Side-chain replacements in a minibinder against a UspA domain

An arginine in a loop near the amino terminus marks this site on the target, a UspA domain-containing protein from Eggerthellaceae. The site also takes in an exposed strand and a helix bearing both acidic and nonpolar residues. All structures and binding outcomes described here were computed by a predictive model, and none was measured.

Target sequence: MGIGGRRVFAALDETPAREAVARAALELAEDSGGHLLFGHIADALSREAAMTDLEALRRSAEERLEHHLADVLKAARGSRRLASFELIVEAGPAAQTVVRSLMLPFEPDLVVCGRCREARLHCRIATGVGAALLRAAPCSVLIVEGARRNGRA

Starting minibinder, 67 residues: PFRFYEKMYEFEAPDGTKLYFFMFMPPDGGEESEEQRERQEDVKKEVLRFMRRRAKEEEEEKEEEED

Computed backbone of the complex, before any changes:
């Protein structure tokens, strides 16, 4: 039953754009009274992964996300416009896990993710999370590329 | 597949944030593809409205500074 708003999946990663990704996804889901999933994969191939077990890796990544995105998470959790909201953090090989464990089971109408490092190259050679999402998403994708750090506002 | 995406829209906010919207074009053939195409057209309209809202907010901020 496709009653109501859109199903928006935001793939949050380590890029500086992660807050902009989350905020765009929240606004778009609220615009349609829809469902919002924030997903993040604690990368099993990272240096941190070599120093701990997968559950500790997952928890540590979740704690960092909660810290860095505290304001937008509070907004999403308190939103009276969303039909649903969930934050899911899993550990695993990032590209495979984000597609198979988060995006596809959610059945999104829109995927929002951060800067595709070299978008044209990623479209020809799929080696990262952004490229995996573009290759596998069953729907349109919005890429958010954050502003450069600068000294003026 | 990559061929189902086209970069239809590119937006740049005054703060340097760039948005790239890739519209999904489901392959022809079947009832589900038509429904999916209609859903994705609605998504496109919603994303475009989002972009226009961001541009309007920045225009309003400029006007307030001048006053």
């Amino acid at each position: 039953m496709g009653i109501g708003g859109r199903r928006v999946f935001a793939a949050l990663d380590e890029t500086p754009a992660r807050e902009a990704v989350a905020r765009a996804a929240l606004e778009l889901a609220e615009d349609s009274g829809g469902h919002l999933l924030f997903g993040h994969i604690a990368d099993a191939l990272s240096r941190e992964a070599a120093m701990t077990d997968l559950e500790a890796l997952r928890r540590s990544a979740e704690e960092r996300l909660e810290h860095h995105l505290a304001d937008v998470l509070k907004a999403a959790r308190g939103s009276r416009r969303l039909a649903s909201f969930e934050l899911i953090v899993e550990a695993g090989p990032a590209a495979q896990t984000v597609v198979r464990s988060l995006m596809l089971p959610f059945e999104p109408d829109l995927v929002v993710c951060g800067r595709c490092r070299e978008a044209r190259l990623h479209c020809r050679i799929a080696t990262g999370v952004g490229a995996a999402l573009l290759r596998a998403a069953p729907c349109s994708v919005l890429i958010v590329e954050g502003a450069r750090r600068n000294g003026r506002a | 597949p990559f061929r189902f995406y086209e970069k239809m829209y590119e937006f740049e906010a005054p703060d340097g944030t760039k948005l790239y919207f890739f519209m999904f074009m489901p392959p022809d053939g079947g009832e589900e593809s038509e429904e999916q195409r209609e859903r994705q057209e609605d998504v496109k309209k919603e994303v475009l409205r989002f972009m226009r809202r961001r541009a309007k907010e920045e225009e309003e901020e400029k006007e307030e500074e001048e006053d």

The binder's second strand paired with the target's exposed strand, with binder Lys18, Tyr20 and Phe22 making backbone hydrogen bonds to target Glu145, Ile143 and Val141. The binder's helix ran past target Asp109 and Arg6 toward the target helix carrying Glu27, Leu28 and Asp31. Each mutant was made from the running best, initially this design, and its replacements came together, so explanations for single residues are inferences. Below, residues belong to the binder unless marked as the target's.

Looking at Glu46 to Tyr, Phe50 to His and Met51 to Phe, the predicted binding verdict was unfavorable. Along the helix, Tyr46 reached target Leu28 but gave up a salt bridge to target Arg6. His50 hydrogen-bonded to target Glu27 and Asp31 while leaving target Ala24, and Phe51 settled against target Leu142. Salt bridges from Arg39 and Arg53 were also lost, perhaps outweighing the gains.

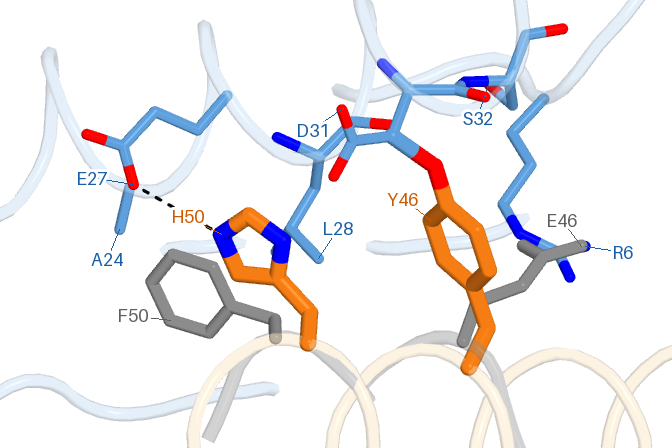
Glu46 to Tyr and Phe50 to His near target Arg6, Glu27 and Leu28, with old side chains gray, new ones orange and target residues blue. The close-ups each come from a single predicted structure, whose polar contacts are dashed; the description keeps to bonds found in a majority of the models.

On this prediction, Phe2 to Met, Tyr20 to Arg and Glu46 to Leu made binding about the same, and the starting design stayed. Met2 let go of target Leu134 and Arg135, and Arg20 kept only the backbone pairing. Leu46 exchanged target Arg6 for target Asp31 and Ser32. Either the lost contacts mattered little or the new ones compensated.

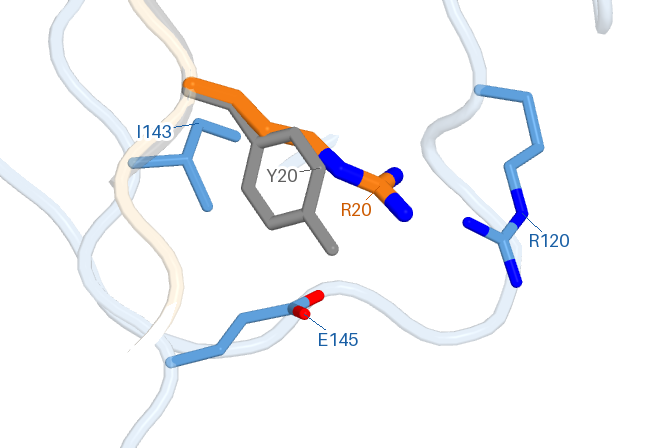
Tyr20 to Arg beside target Ile143 and Glu145.

For the mutant with Phe2 to Gln, Tyr5 to Trp and Phe22 to Trp, expected binding was on par with the running best's, and it was not kept. Both tryptophans still lay against target Leu134, and Trp22 preserved the strand pairing. Loop position 2 again lost its contacts, suggesting that they contributed little.

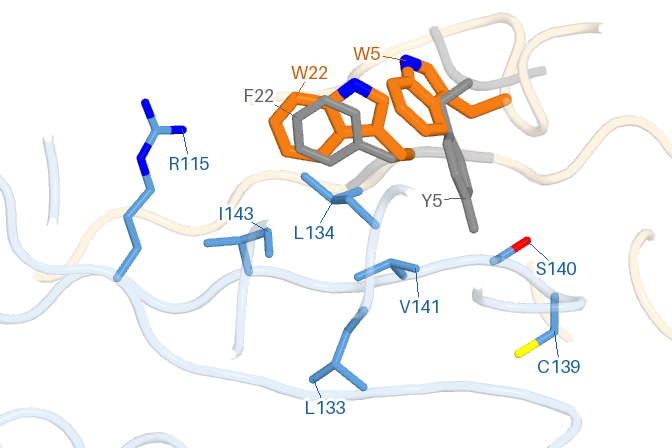
Phe22 to Trp and Tyr5 to Trp around target Leu134, Val141 and Ile143.

Once Phe4 to Tyr, Phe24 to Lys and Glu34 to Lys were introduced, the modelled interaction strengthened, and this mutant became the running best. On the second strand, Lys24 left target Pro138 but gained a hydrogen bond to the backbone of target Ala137. A flexible amine may suit that loop's carbonyls better than a ring does. Positions 4 and 34 had no lasting target contact before or after.

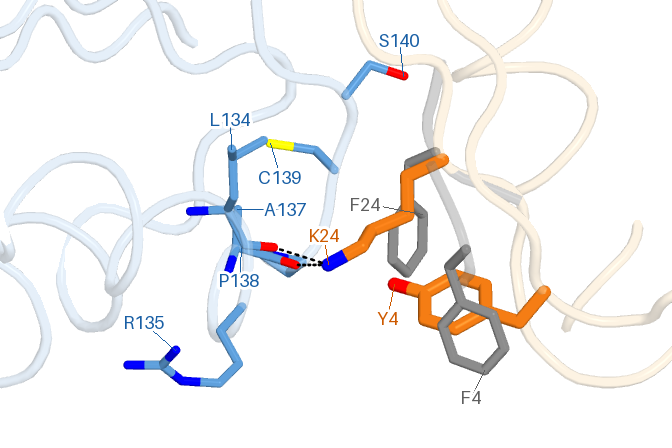
Phe24 to Lys and Phe4 to Tyr with target Ala137, Pro138 and Cys139.

Predicted affinity after Phe21 to Met, Arg53 to Phe and Arg54 to His stood far below that of the running best. Phe21 had rested on target Ser140 and Leu142, whereas methionine only grazed that strand. The helix also lost its salt bridges to target Glu27 and Asp31, although His54 hydrogen-bonded to the former. Either loss could have been responsible.

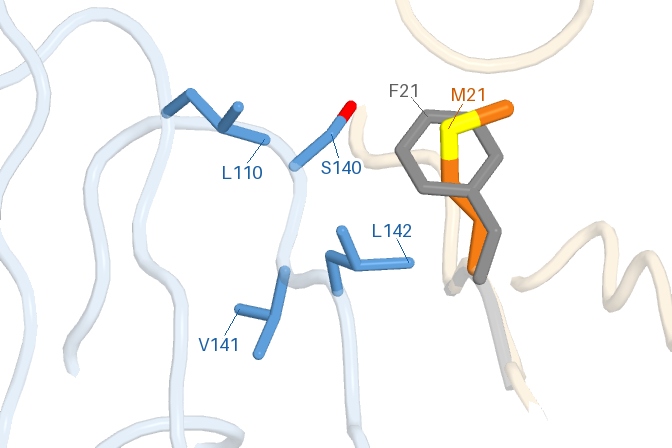
Phe21 to Met facing target Ser140 and Leu142.

Looking at Lys18 to Arg, Met23 to Leu and Phe50 to Trp, the computed verdict was favorable, and all three were carried forward. Trp50 kept contact with target Ala24 and Leu28 and added a hydrogen bond to target Glu27, which Arg53 released. Indole offers a nonpolar face and a donor, plausibly suiting this mixed patch. Arg18 kept its backbone pairing but approached the like-charged target Arg117, while position 23 remained peripheral.

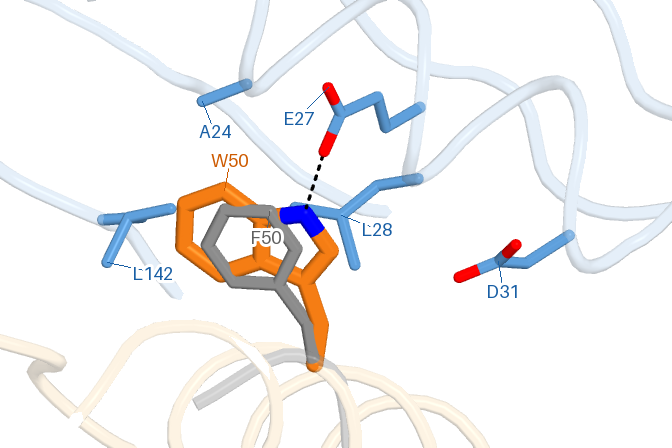
Phe50 to Trp among target Ala24, Glu27 and Leu28.

On this prediction, Pro27 to Val, Asp42 to Glu and Glu46 to Leu made binding stronger, giving a new running best. Leu46 traded its salt bridge with target Arg6 for contact with target Leu28, Asp31 and Ser32. Glu42 maintained its own bridge to that arginine, and loop residue 27 stayed off the interface. Leu46 had also appeared in a neutral mutant, so any benefit may depend on its companions.

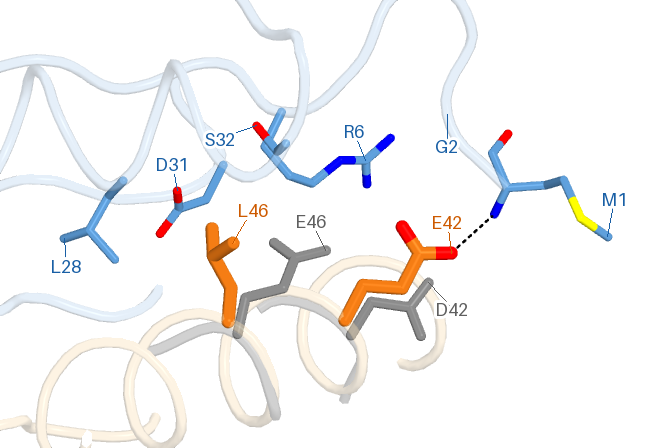
Glu46 to Leu and Asp42 to Glu near target Arg6, Leu28 and Ser32.

With Tyr20 to Trp, Arg39 to His and Gln40 to Leu, expected binding was much weaker than the running best's. Trp20 reproduced the tyrosine's contacts, which points toward the helix as the cause. There, His39 reduced a salt bridge with target Asp109 to a hydrogen bond, and leucine could not supply the hydrogen bonds Gln40 had made to target Asp109 and Ser140.

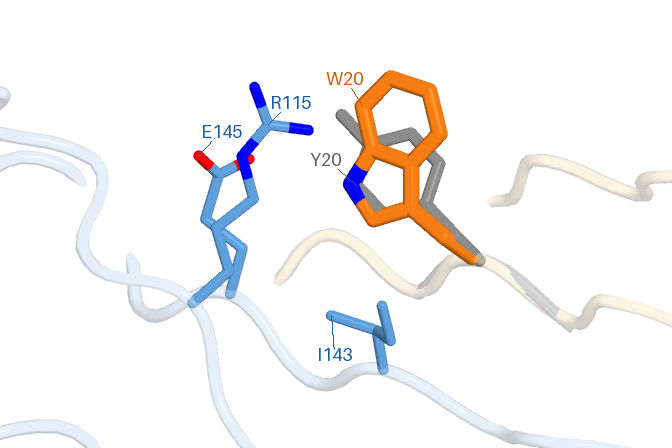
Tyr20 to Trp alongside target Ile143 and Glu145.

Once Tyr4 to Ile, Phe21 to Ser and Trp50 to Met were introduced, the predicted interaction weakened greatly. Ile4 found target Leu134 and Arg135, but the small Ser21 hardly reached target Leu142, and Met50 lacked the hydrogen bond to target Glu27. The binder shifted on the target, possibly because both rings that had covered target Leu142 were gone.

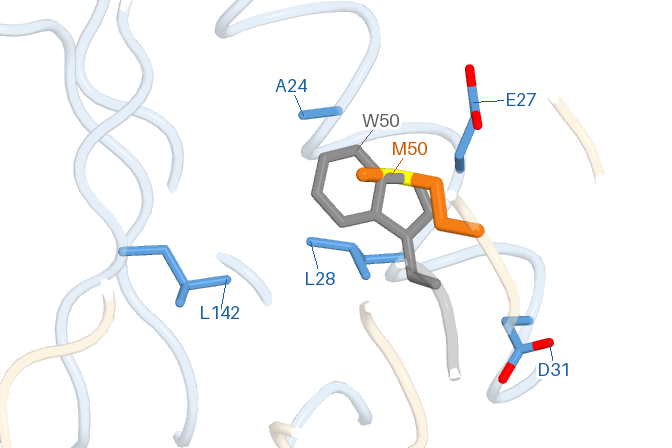
Trp50 to Met with target Ala24, Glu27, Leu28 and Leu142.

Computed affinity after Arg39 to Gln, Val43 to Arg and Leu46 to Tyr stood far below that of the running best. Gln39 lost the bridge to target Asp109. Arg43 left target Leu110 and put a positive charge beside target Arg6, a likely repulsion. Tyr46 added contacts, but Gln40 lost part of its hold.

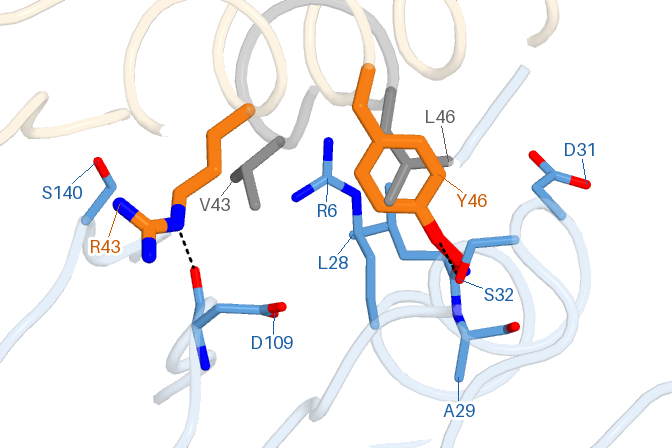
Leu46 to Tyr and Val43 to Arg near target Arg6, Leu28 and Asp109.

Looking at Glu12 to Ala, Phe22 to Tyr and Val43 to Asn, the predicted verdict was unfavorable. Position 12 lay off the interface, and Tyr22 matched the old contacts. The likelier cause was Asn43, which exchanged valine's fit against target Arg6, Asp109 and Leu110 for a hydrogen bond to the aspartate's backbone.

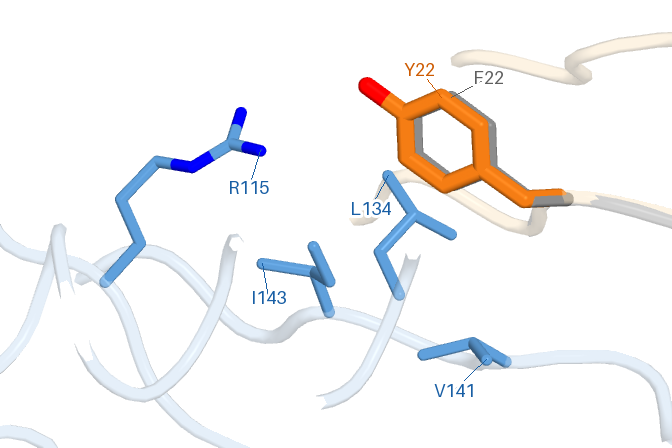
Phe22 to Tyr beside target Leu134, Val141 and Ile143.

On this prediction, Leu23 to Glu, Glu38 to Asp and Gln40 to Lys made binding weaker. Positions 23 and 38 had little or no contact either way, but Lys40 lost the glutamine's links to target Asp109, Cys139 and Ser140. An amide both donates and accepts hydrogen bonds, which may explain why neither lysine nor leucine stood in for it.

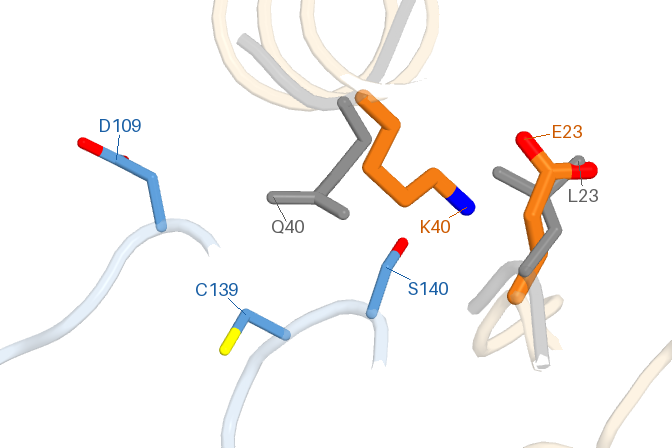
Gln40 to Lys and Leu23 to Glu with target Asp109, Cys139 and Ser140.

For the mutant with Tyr4 to Phe, Arg18 to Phe and Arg39 to Lys, expected binding was weaker than the running best's. Phe18 kept the backbone pairing, Lys39 kept the bridge to target Asp109, and position 4 had little to lose. Positions 39 and 43 no longer met target Arg6, but the contacts offered no clear explanation.

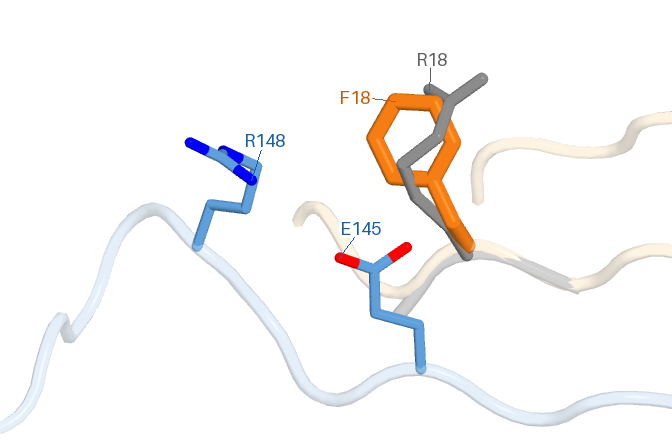
Arg18 to Phe near target Glu145 and Arg148.

Once Tyr4 to Met, Leu23 to Ala and Arg39 to Asn were introduced, the modelled interaction weakened. Positions 4 and 23 still only brushed the target. The short, neutral Asn39 lost the bridge to target Asp109 and scarcely reached target Arg6, making it the probable cause.

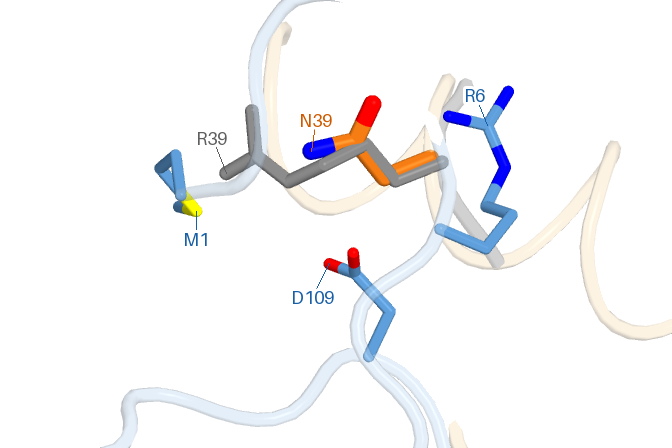
Arg39 to Asn with target Arg6 and Asp109.

Predicted affinity after Phe22 to Gln, Leu23 to Gln and Arg39 to Asp stood below that of the running best. Gln22 lost contact with target Ile143, while Gln23 stayed marginal. Asp39 formed a salt bridge with target Arg6, but Glu42 lost its own, and the new carboxylate sat close to target Asp109, probably repelling it.

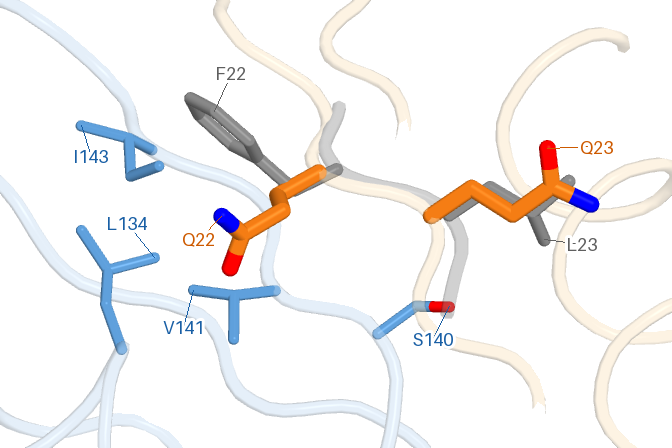
Phe22 to Gln and Leu23 to Gln along target Leu134, Ser140 and Ile143.

Looking at Glu12 to Ser, Leu23 to Lys and Val43 to Pro, the computed verdict was strongly unfavorable. Contacts at positions 12 and 23 remained negligible, while Pro43 withdrew from target Leu110 and only skimmed target Arg6 and Asp109. Proline lacks a backbone amide hydrogen and may have distorted the helix, where Gln36 and Arg39 also lost contacts.

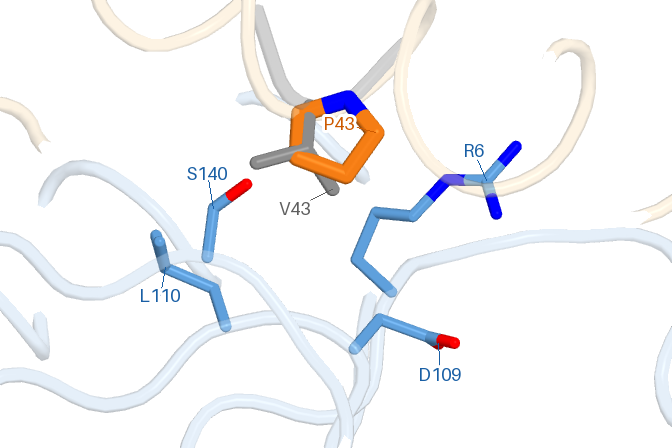
Val43 to Pro facing target Arg6, Asp109 and Leu110.

On this prediction, Phe21 to Val, Val43 to Tyr and Leu46 to Trp made binding far weaker. Val21 kept target Leu142 but lost target Ser140, and Tyr43 engaged only target Asp109. Trp46 spread as far as target Val8 and Leu110, yet Gln36 and Gln40 lost hydrogen bonds to the target backbone. The added bulk may have unseated the helix.

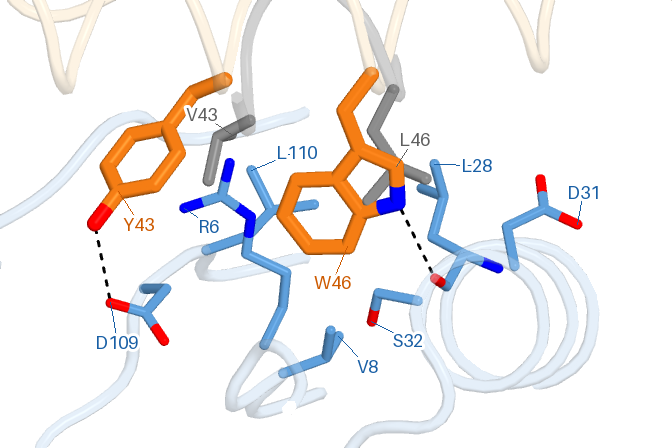
Leu46 to Trp and Val43 to Tyr among target Arg6, Leu28, Asp109 and Leu110.

With Arg18 to Gly, Leu19 to Ala and Tyr20 to Thr, expected binding was weaker than the running best's. Backbone pairing survived, and Thr20 hydrogen-bonded to target Arg115. However, the smaller side chains no longer fitted closely over target Ile143, Val144 and Glu145, suggesting that strand pairing benefits from side-chain cover.

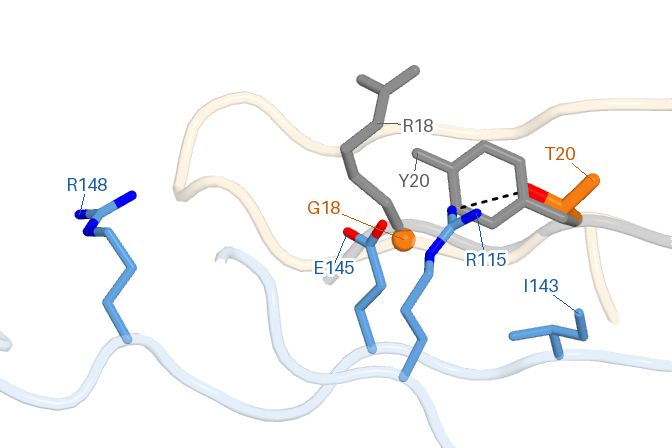
Tyr20 to Thr and Arg18 to Gly near target Arg115, Ile143 and Glu145.

Once Leu23 to Ile, Arg39 to Ile and Glu42 to Ala were introduced, the predicted interaction weakened sharply. Ile23 remained peripheral, but the salt bridges to target Asp109 and Arg6 disappeared together. The binder moved and Lys24 lost target Cys139 and Ser140, so those charge pairs may have helped position it.

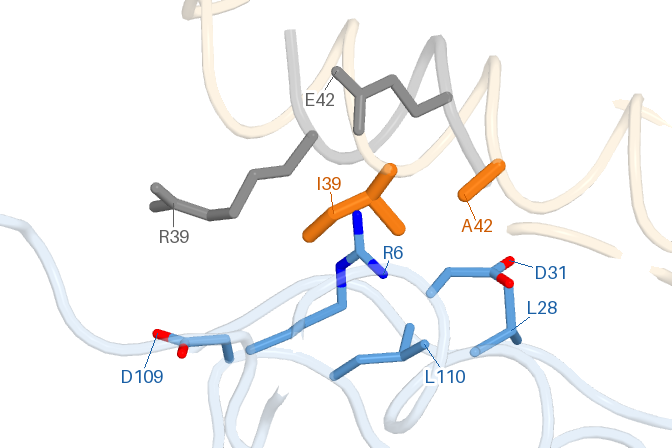
Arg39 to Ile and Glu42 to Ala near target Arg6 and Asp109, with the old binder laid onto the new pose.

The best design overall was the seventh mutant, which had accumulated Tyr4, Arg18, Leu23, Lys24, Val27, Lys34, Glu42, Leu46 and Trp50. It was predicted to bind far better than the start, and its interface was modelled with confidence.

Final sequence: PFRYYEKMYEFEAPDGTRLYFFLKMPVDGGEESKEQRERQEEVKKLVLRWMRRRAKEEEEEKEEEED

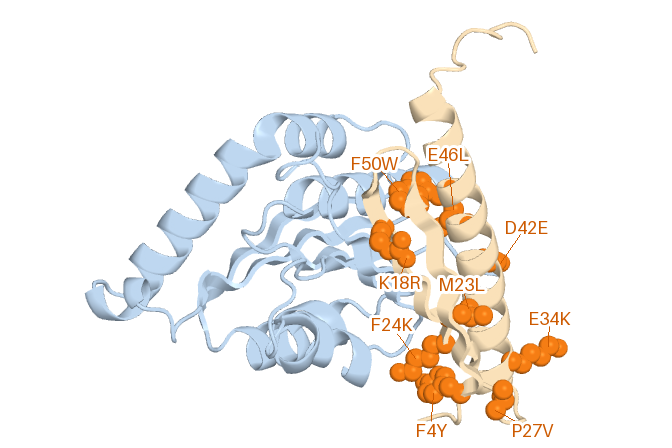
The final complex, with the target pale blue, the binder pale orange and side chains that differ from the start as orange spheres.

The predictions favored a binder strand paired with the target from Val141 to Glu145 and covered by substantial side chains: Leu19, Tyr20, Phe21 and an aromatic residue at 22. Every mutant that replaced Phe21 fared far worse. Lys24, donating a hydrogen bond to the neighboring target loop, accompanied a gain.

On the helix, they favored Arg39 opposite target Asp109, an acid at 42 opposite target Arg6, and compact Val43 against target Leu110. The amides of Gln36 and Gln40 tied the helix to the target backbone. Farther along, the preferred combination was nonpolar Leu46 on target Leu28, Trp50 offering both a ring and a hydrogen bond to target Glu27, and Arg53 paired with target Asp31.

Although no replacement was tested alone, the predictions argued against replacing Arg39, even with lysine, removing the amide at 40, shrinking the pairing strand's side chains, or putting a bulky, polar or helix-breaking residue at 43. New contacts elsewhere did not make up for disturbing these positions.